# Antibody Fv mutations against an archaeal DUF2283 domain-containing protein

Target sequence: MKIEYDSDVDAAYIYLDESPQARAEKTIELNENIIVDFDKNGKLIGIEILSASKVLRDKSTLSTKAISA

Starting Fv, numbered sequentially along each chain: VH: EVQLVESGGGVVQPGRSLRLSCAASGFTLSRYAMHWVRQAPGKGLEWVAVIRRFRDFQYYADSVKGRFTISRDNSKSTLYLQMNNLRAEDTAVYYCARSKRSSGQVFKELQLYLDYWGQGTLVTVSS VL: QSVLTQPPSVSAAPGQKVTISCSGSSSNYDIDSVSWYQQLPGTAPKLLIYDNSKRPSGIPDRFSGSKSGTSATLGITGLQTGDEADYYCGTNGDNGVTQVFGGGTKLTVL

A model of the two together, with the target as the first chain:
Amino acid sequence: MKIEYDSDVDAAYIYLDESPQARAEKTIELNENIIVDFDKNGKLIGIEILSASKVLRDKSTLSTKAISA
Amino acid sequence: EVQLVESGGGVVQPGRSLRLSCAASGFTLSRYAMHWVRQAPGKGLEWVAVIRRFRDFQYYADSVKGRFTISRDNSKSTLYLQMNNLRAEDTAVYYCARSKRSSGQVFKELQLYLDYWGQGTLVTVSS
Amino acid sequence: QSVLTQPPSVSAAPGQKVTISCSGSSSNYDIDSVSWYQQLPGTAPKLLIYDNSKRPSGIPDRFSGSKSGTSATLGITGLQTGDEADYYCGTNGDNGVTQVFGGGTKLTVL
């Protein structure tokens, strides 16, 4: 699982499928701060989080262009 | 002030390639999904391509799929459209456009609108 | 075809009101956000209305938008000769991030 964080705009992206071939077929707004990507098979491939420093409980997981896994 | 300035248009023969550029200023390019939209002379608007923020997912109109590639260089604040194997029907003014997310949508599919447009650059494909 | 249908042209005198319709091809049209774009002669399109009825900063309130069922409407009151332009409705395509435009409506102010 990889997390990408853009500190200039306080937005993060959580990669649940890191494949470069991964493709969002449907993108759903869960709420004003959480946007969810699904592939053509309905699998969850990623999550975009706006106002990430305010929405995420543990801010220490945020870093500029962080990579984990 | 948000500005988008396209360049790279010109007259080319069928089968040739061109690369369009769109210089963005007044905003952080990586924060937005960016689009190309074209307009053939005397015709309406035709959406061409989008590149999405994060992951840079790329989507294309069927008319250009396999021939055109949208990309960007966030460090140069520049959006690109590589156009290969050009055809007469690709003759158009090409606009770059920024999109924003529609608001107030909960549990609904993401929706975008094009809030700023460049001035356009003319591509003419003629033999 | 995911098509937005607009009348090819409309006309009215200065000071009057005009409406421009935009119709989708399916009953699901009412769940998509509609935007409207103005293209003055020889210029790039400009956003007039987003989210069906909202105006960006700098767009006067004589421009209005509404959506009902499978149809959206751009209203222009107090017509001015400078409003003579092409008007396009737009919405999202199948995956929400692509765009679909109507064929455009030429407004003539006589």

All structures and binding effects here are model predictions, not experimental findings.

## Trial 1: heavy R52Q

Heavy Arg52, in CDR-H2, hydrogen-bonded to target Thr27 and formed a salt bridge with Asp37. Its glutamine variant was predicted to associate less readily than the template (the best design so far, here the starting Fv). The variant could not be placed reliably on the target, so the missing positive charge was only a plausible cause.

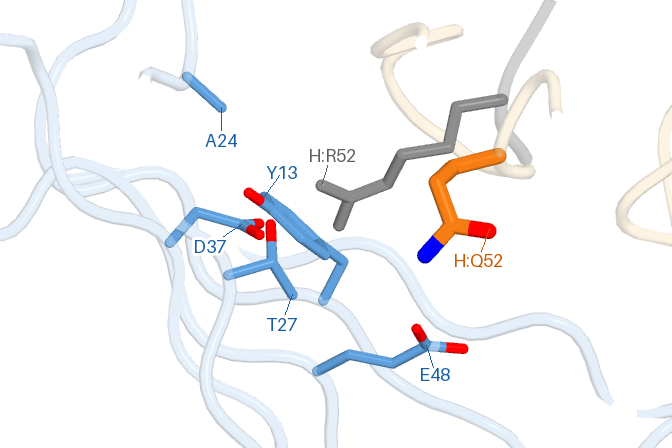
Heavy R52Q near target Thr27 and Asp37, with the old side chain gray, the new one orange and target residues blue. Throughout, dashed lines are the polar contacts of just the one model drawn; the discussion ignores those that don't recur across predictions.

## Trial 2: heavy V106P

Heavy Val106, in CDR-H3, grazed target Glu29 and Leu30. After V106P, the modelled binder held on about as tightly as the template. Proline made the same marginal contacts, suggesting that the loop tolerated its rigid ring. The template kept valine.

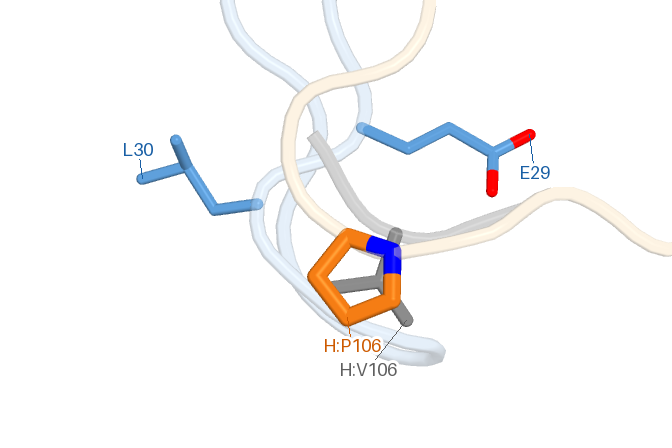
Heavy V106P beside target Glu29 and Leu30.

## Trial 3: heavy R52T

Threonine replaced heavy Arg52, the partner of target Thr27 and Asp37. Carrying R52T, the Fv was predicted to be a weaker binder than the template. Thr52 found no lasting contact, and heavy Phe54 lost target Ala12. Like glutamine, threonine probably lacked the reach and charge to pair with Asp37. Arginine stayed.

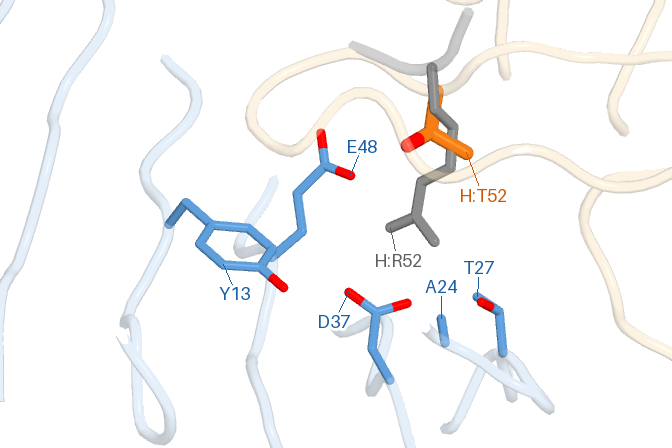
Heavy R52T near target Thr27 and Asp37.

## Trial 4: heavy F57W/K108G/L110F

Heavy Phe57, in CDR-H2, lay against target Ala22, Arg23, Ala24 and Ile45. In CDR-H3, Lys108 and Leu110 made main-chain hydrogen bonds with target Glu29 and Thr27 respectively, and Leu110 packed against both. Predicted binding was essentially unaffected, and the template stood.

Trp57 added contact with Asp37 and a hydrogen bond to the Ala22 backbone. Gly108 kept its bond, which needed no side chain, while Phe110 gained Ile28 but lost the Thr27 bond. Heavy Ser103 and light Asp94 and Asn95 formed new hydrogen bonds to the target, but heavy Phe107 lost its bond to Glu29. Gains and losses may have cancelled.

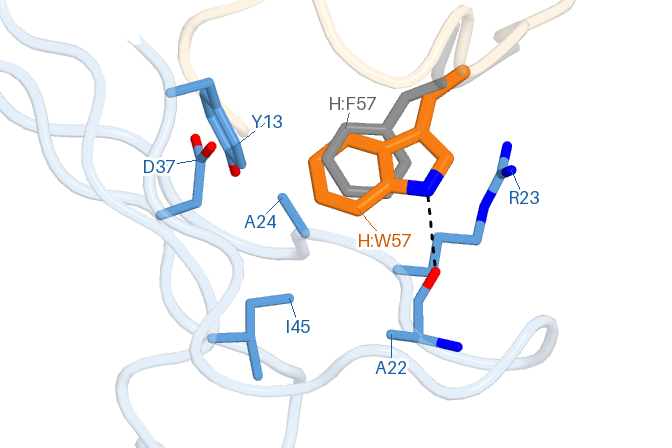
Heavy F57W among target Ala22, Arg23, Ala24, Asp37 and Ile45.

## Trial 5: heavy F54M/Q58K and light N95Y

In CDR-H2, heavy Phe54 packed against target Glu4, Ala11, Ala12, Tyr13 and Glu48, and the Gln58 backbone hydrogen-bonded to target Arg23. Light Asn95, in CDR-L3, only brushed target Glu25. Judged against the template, these mutations conferred improved predicted binding, and the variant became the template.

Met54 exchanged Glu4 for Asp6, Lys58 kept the backbone bond, and Tyr95 settled against Glu25. Heavy Arg52 gained a salt bridge to target Glu48, Arg53 reached Leu50, and Thr28 reached Val9. Flexible methionine and the broader tyrosine may have fitted better, but no mutation could be credited individually.

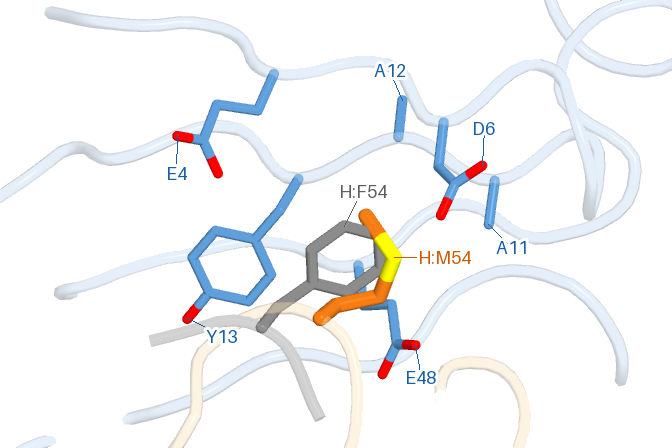
Heavy F54M among target Glu4, Asp6, Ala11, Ala12, Tyr13 and Glu48.

## Trial 6: heavy R101Y

Heavy Arg101, in CDR-H3, formed a salt bridge with target Glu29, hydrogen-bonded to the Glu32 backbone and leaned on Ile35. The R101Y variant was predicted to bind less tightly than the template and was dropped. Tyrosine kept Ile35 and hydrogen-bonded to Glu48, but lost both original polar links. A neutral hydroxyl was probably a poor exchange for a positive charge on this acidic surface.

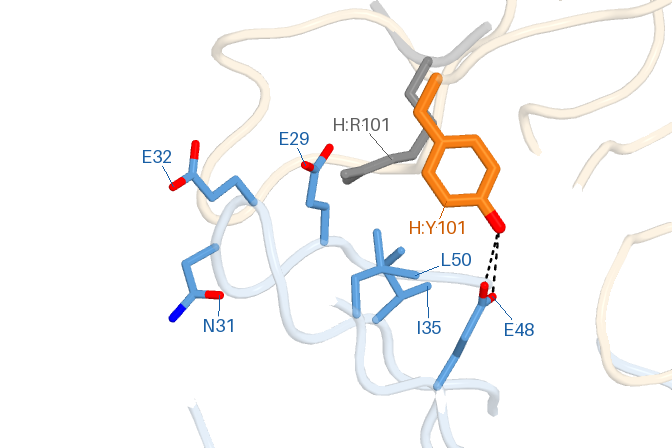
Heavy R101Y near target Glu29, Glu32, Ile35 and Glu48.

## Trial 7: heavy R55K

Heavy Arg55, in CDR-H2, rested on target Tyr13 and Tyr15 and hydrogen-bonded to the backbones of Asp17 and Ile45. The lysine variant was modelled as associating far less readily than the template. Lysine kept the charge and both tyrosine contacts but neither hydrogen bond, and heavy Phe57 lost Ile45. Arginine's branched guanidinium group could apparently bridge two backbone sites where a single amine could not, and it was retained.

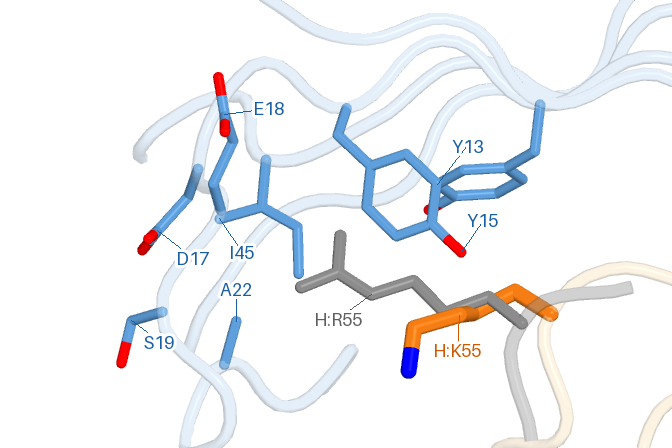
Heavy R55K near target Tyr13, Tyr15, Asp17 and Ile45.

## Trial 8: heavy F107Y

Heavy Phe107, in CDR-H3, covered target Leu30 and paired with Glu29 through a main-chain hydrogen bond. After F107Y, the predicted grip was about as tight as the template's. Tyrosine preserved both interactions, and its hydroxyl seemed to add nothing. Phenylalanine stayed.

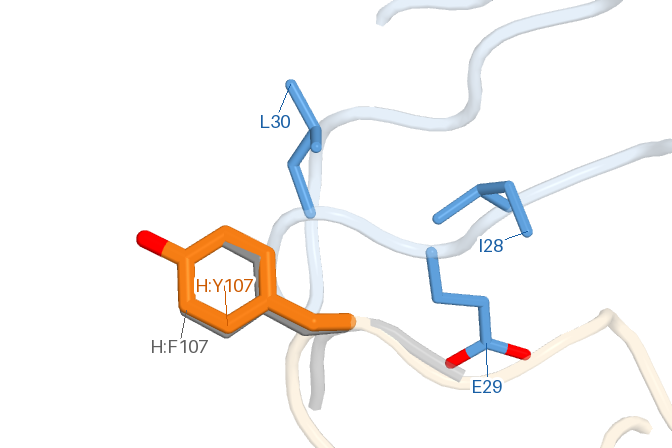
Heavy F107Y beside target Glu29 and Leu30.

## Trial 9: heavy L110V

Heavy Leu110 packed against target Thr27 and Glu29 and shared a main-chain hydrogen bond with Thr27. Carrying L110V, the Fv was predicted to be a stronger binder and became the template.

Valine kept both Thr27 interactions but lost Glu29. The heavy Arg52 bridge to Glu48 and the Phe57 contact with Ile45 also disappeared, so contacts did not explain the gain. Valine's preference for extended backbones may have suited pairing with the target strand.

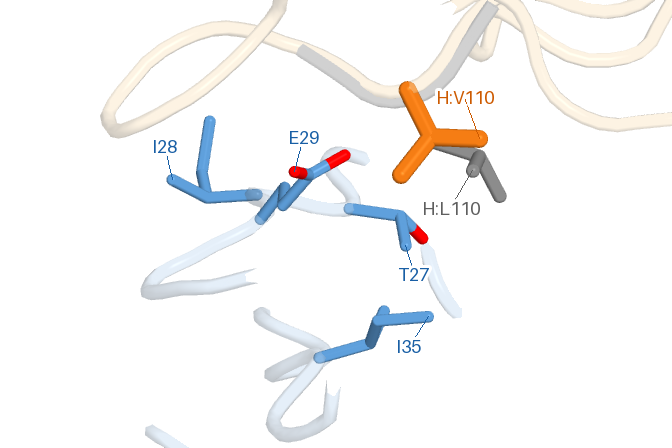
Heavy L110V near target Thr27 and Glu29.

## Trial 10: heavy R55I/F57E/R101Y

Heavy Arg55 bonded to the target backbone at Asp17 and Ile45, Phe57 lay on Arg23 and Ala24, and Arg101 paired with Glu29. Predicted binding suffered greatly, and the template was kept. No trustworthy arrangement emerged. Removing two arginines and adding an acid probably clashed with the target's negative charge, though the individual effects could not be separated.

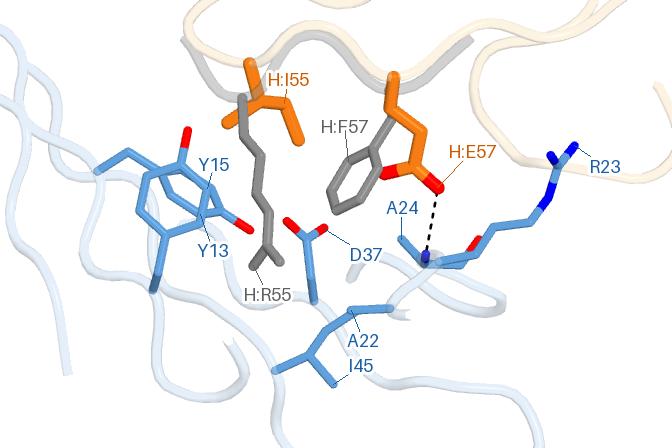
Heavy R55I/F57E near target Tyr13, Tyr15, Arg23, Ala24 and Ile45.

## Trial 11: heavy R55K/Y59V/R101Q

These mutations replaced the same two arginines, along with heavy Tyr59 in CDR-H2, which touched target Arg23 and hydrogen-bonded to the Ala24 backbone. Judged against the template, they greatly diminished predicted binding and were discarded. The variant's placement was uncertain. R55K alone had been very costly, so this result said little about the other two mutations.

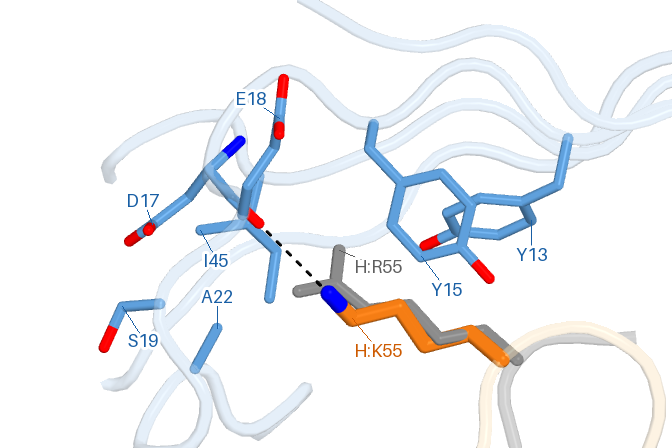
Heavy R55K near target Tyr13, Tyr15, Asp17 and Ile45.

## Trial 12: heavy V106L/F107M/E109M

In CDR-H3, heavy Val106 skimmed target Glu29 and Leu30, Phe107 engaged both, and Glu109 lay loosely along Glu25 to Ile28. The variant was computed to bind less tightly than the template and was set aside. Leu106 reached Asn31, Met107 kept Leu30 and the main-chain bond to Glu29, and Met109 met Lys26. These contacts gave no clear reason for the decline.

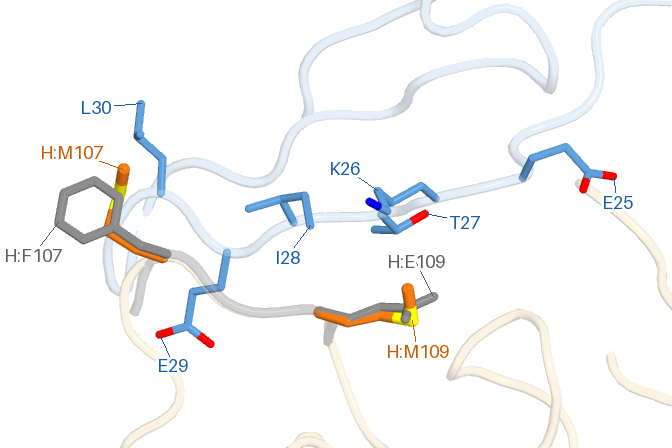
Heavy F107M/E109M along target Glu25 to Leu30.

## Trial 13: light V97Y

Light Val97, in CDR-L3, had no consistent contact with the target. Its tyrosine variant was predicted to associate more readily and became the template. Tyr97 packed against target Thr27, light Tyr95 spread onto Ala24 and Lys26, and heavy Arg52 regained its bridge to Glu48. The larger ring probably spanned a gap that valine could not and steadied its neighbors.

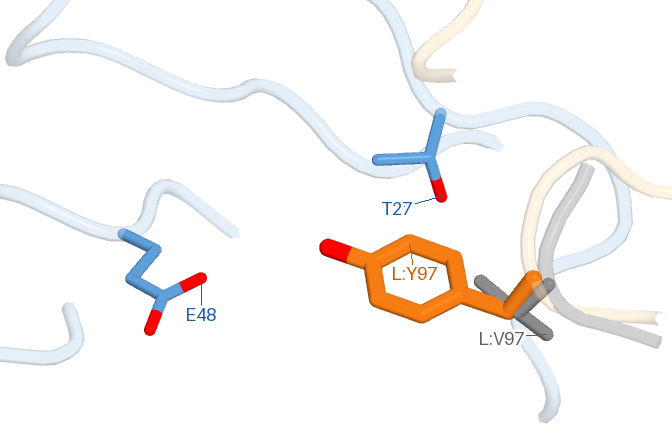
Light V97Y near target Thr27 and Glu48.

## Trial 14: heavy S30P

Heavy Ser30, in CDR-H1, made only glancing contact with target Asp6 and Val9. After S30P, the binder was expected to hold on about as tightly as the template. Proline packed against Val9, but this small peripheral contact apparently mattered little. Serine stayed.

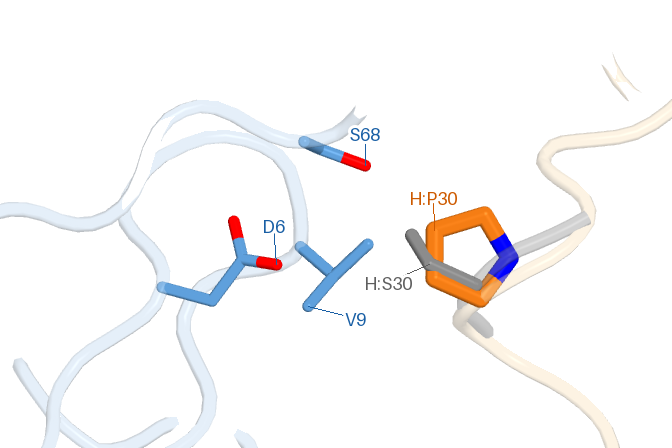
Heavy S30P near target Asp6 and Val9.

## Trial 15: heavy S103K

Heavy Ser103, in CDR-H3, had no regular partner on the target. Carrying S103K, the Fv was predicted to bind much like the template, which was kept. Lysine found no partner either, suggesting that extra positive charge did little without an acid in reach.

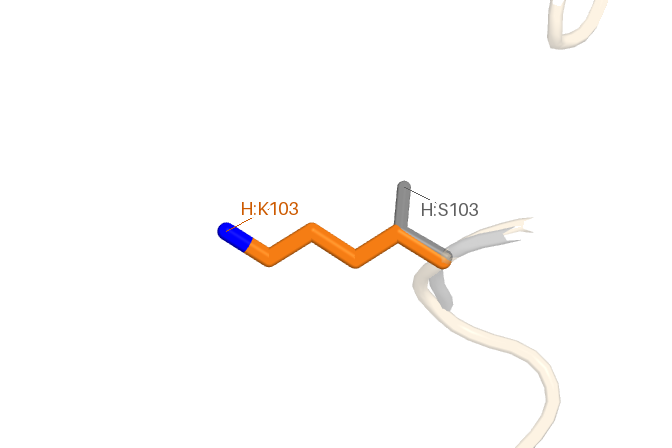
Heavy S103K, with no target residue close enough to be drawn.

## Trial 16: heavy F57D

Heavy Phe57 lay against target Arg23 and Ala24. With aspartate there, predicted binding suffered, and the mutation was dropped.

Asp57 kept Arg23 and hydrogen-bonded to the Ala24 backbone. Heavy Arg55 traded its Asp17 backbone bond for bonds to Tyr13 and the Ala22 backbone, while Arg52 lost Glu48 and Met54 lost Asp6. Replacing the ring with an acid may have disturbed the neighboring arginines.

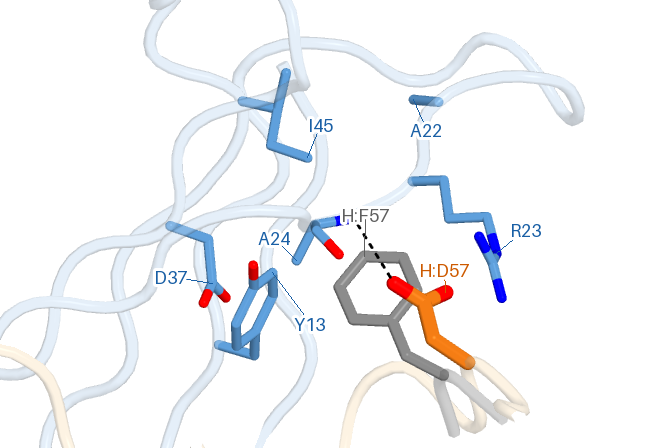
Heavy F57D near target Ala22, Arg23 and Ala24.

## Trial 17: heavy R31A

Heavy Arg31, in CDR-H1, packed against target Val9. Judged against the template, R31A conferred no appreciable change in predicted binding and was not adopted. Alanine still touched Val9, suggesting that this arginine's charged tip was dispensable.

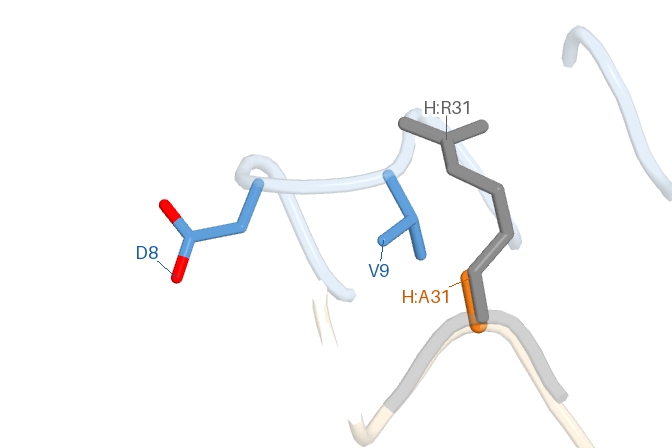
Heavy R31A beside target Asp8 and Val9.

## Trial 18: heavy R52W/R55L/Y59G

Heavy Arg52 engaged target Thr27, Asp37 and Glu48, Arg55 bonded to the Asp17 and Ile45 backbones, and Tyr59 to that of Ala24. The variant was predicted to bind far less tightly than the template and was discarded. It had no dependable binding geometry, plausibly because none of the replacements could reproduce these polar links.

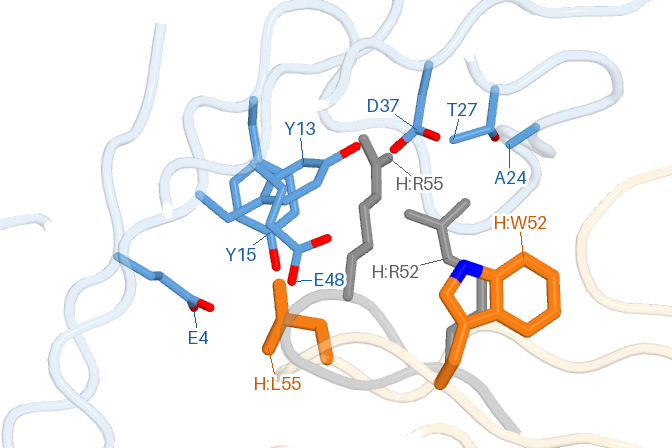
Heavy R52W/R55L, laid onto the template's pose, near target Tyr13, Tyr15, Thr27, Asp37 and Glu48.

## The final design

The best design came from trial 13 and carried heavy F54M/Q58K/L110V and light N95Y/V97Y. It was predicted to bind far better than the starting Fv, with a confidently modelled interface.

Final sequence: VH: EVQLVESGGGVVQPGRSLRLSCAASGFTLSRYAMHWVRQAPGKGLEWVAVIRRMRDFKYYADSVKGRFTISRDNSKSTLYLQMNNLRAEDTAVYYCARSKRSSGQVFKEVQLYLDYWGQGTLVTVSS VL: QSVLTQPPSVSAAPGQKVTISCSGSSSNYDIDSVSWYQQLPGTAPKLLIYDNSKRPSGIPDRFSGSKSGTSATLGITGLQTGDEADYYCGTNGDYGYTQVFGGGTKLTVL

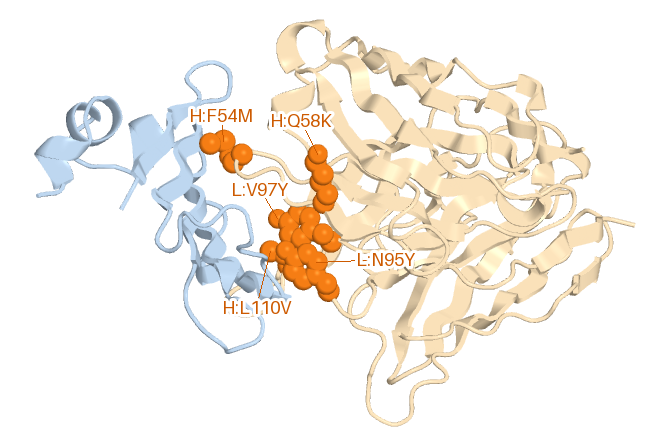
The final complex, with the target pale blue, the binder pale orange and side chains that differ from the start as orange spheres.

## What this target wants

The predictions favored arginines with specific partners: heavy Arg52 with target Asp37 and Glu48, Arg55 with the Asp17 and Ile45 backbones, and Arg101 with Glu29. Heavy Arg53 also paired with Glu48 but was never varied. Elsewhere in CDR-H2, they favored an aromatic ring at 57, over target Arg23 and Ala24, and accepted methionine at 54, against Ala11 to Tyr13.

Along the target strand from Thr27 to Leu30, the favored designs made main-chain hydrogen bonds through heavy 107, 108 and 110, with an aromatic residue at 107 and valine at 110. Light Tyr95 and Tyr97 together covered target Ala24 to Thr27. Heavy 30, 31, 103 and 106 each tolerated a single substitution without gain.

The predictions argued against an acid at heavy 57 and against replacing Arg52, Arg55 or Arg101. At heavy 55, even lysine was a poor substitute.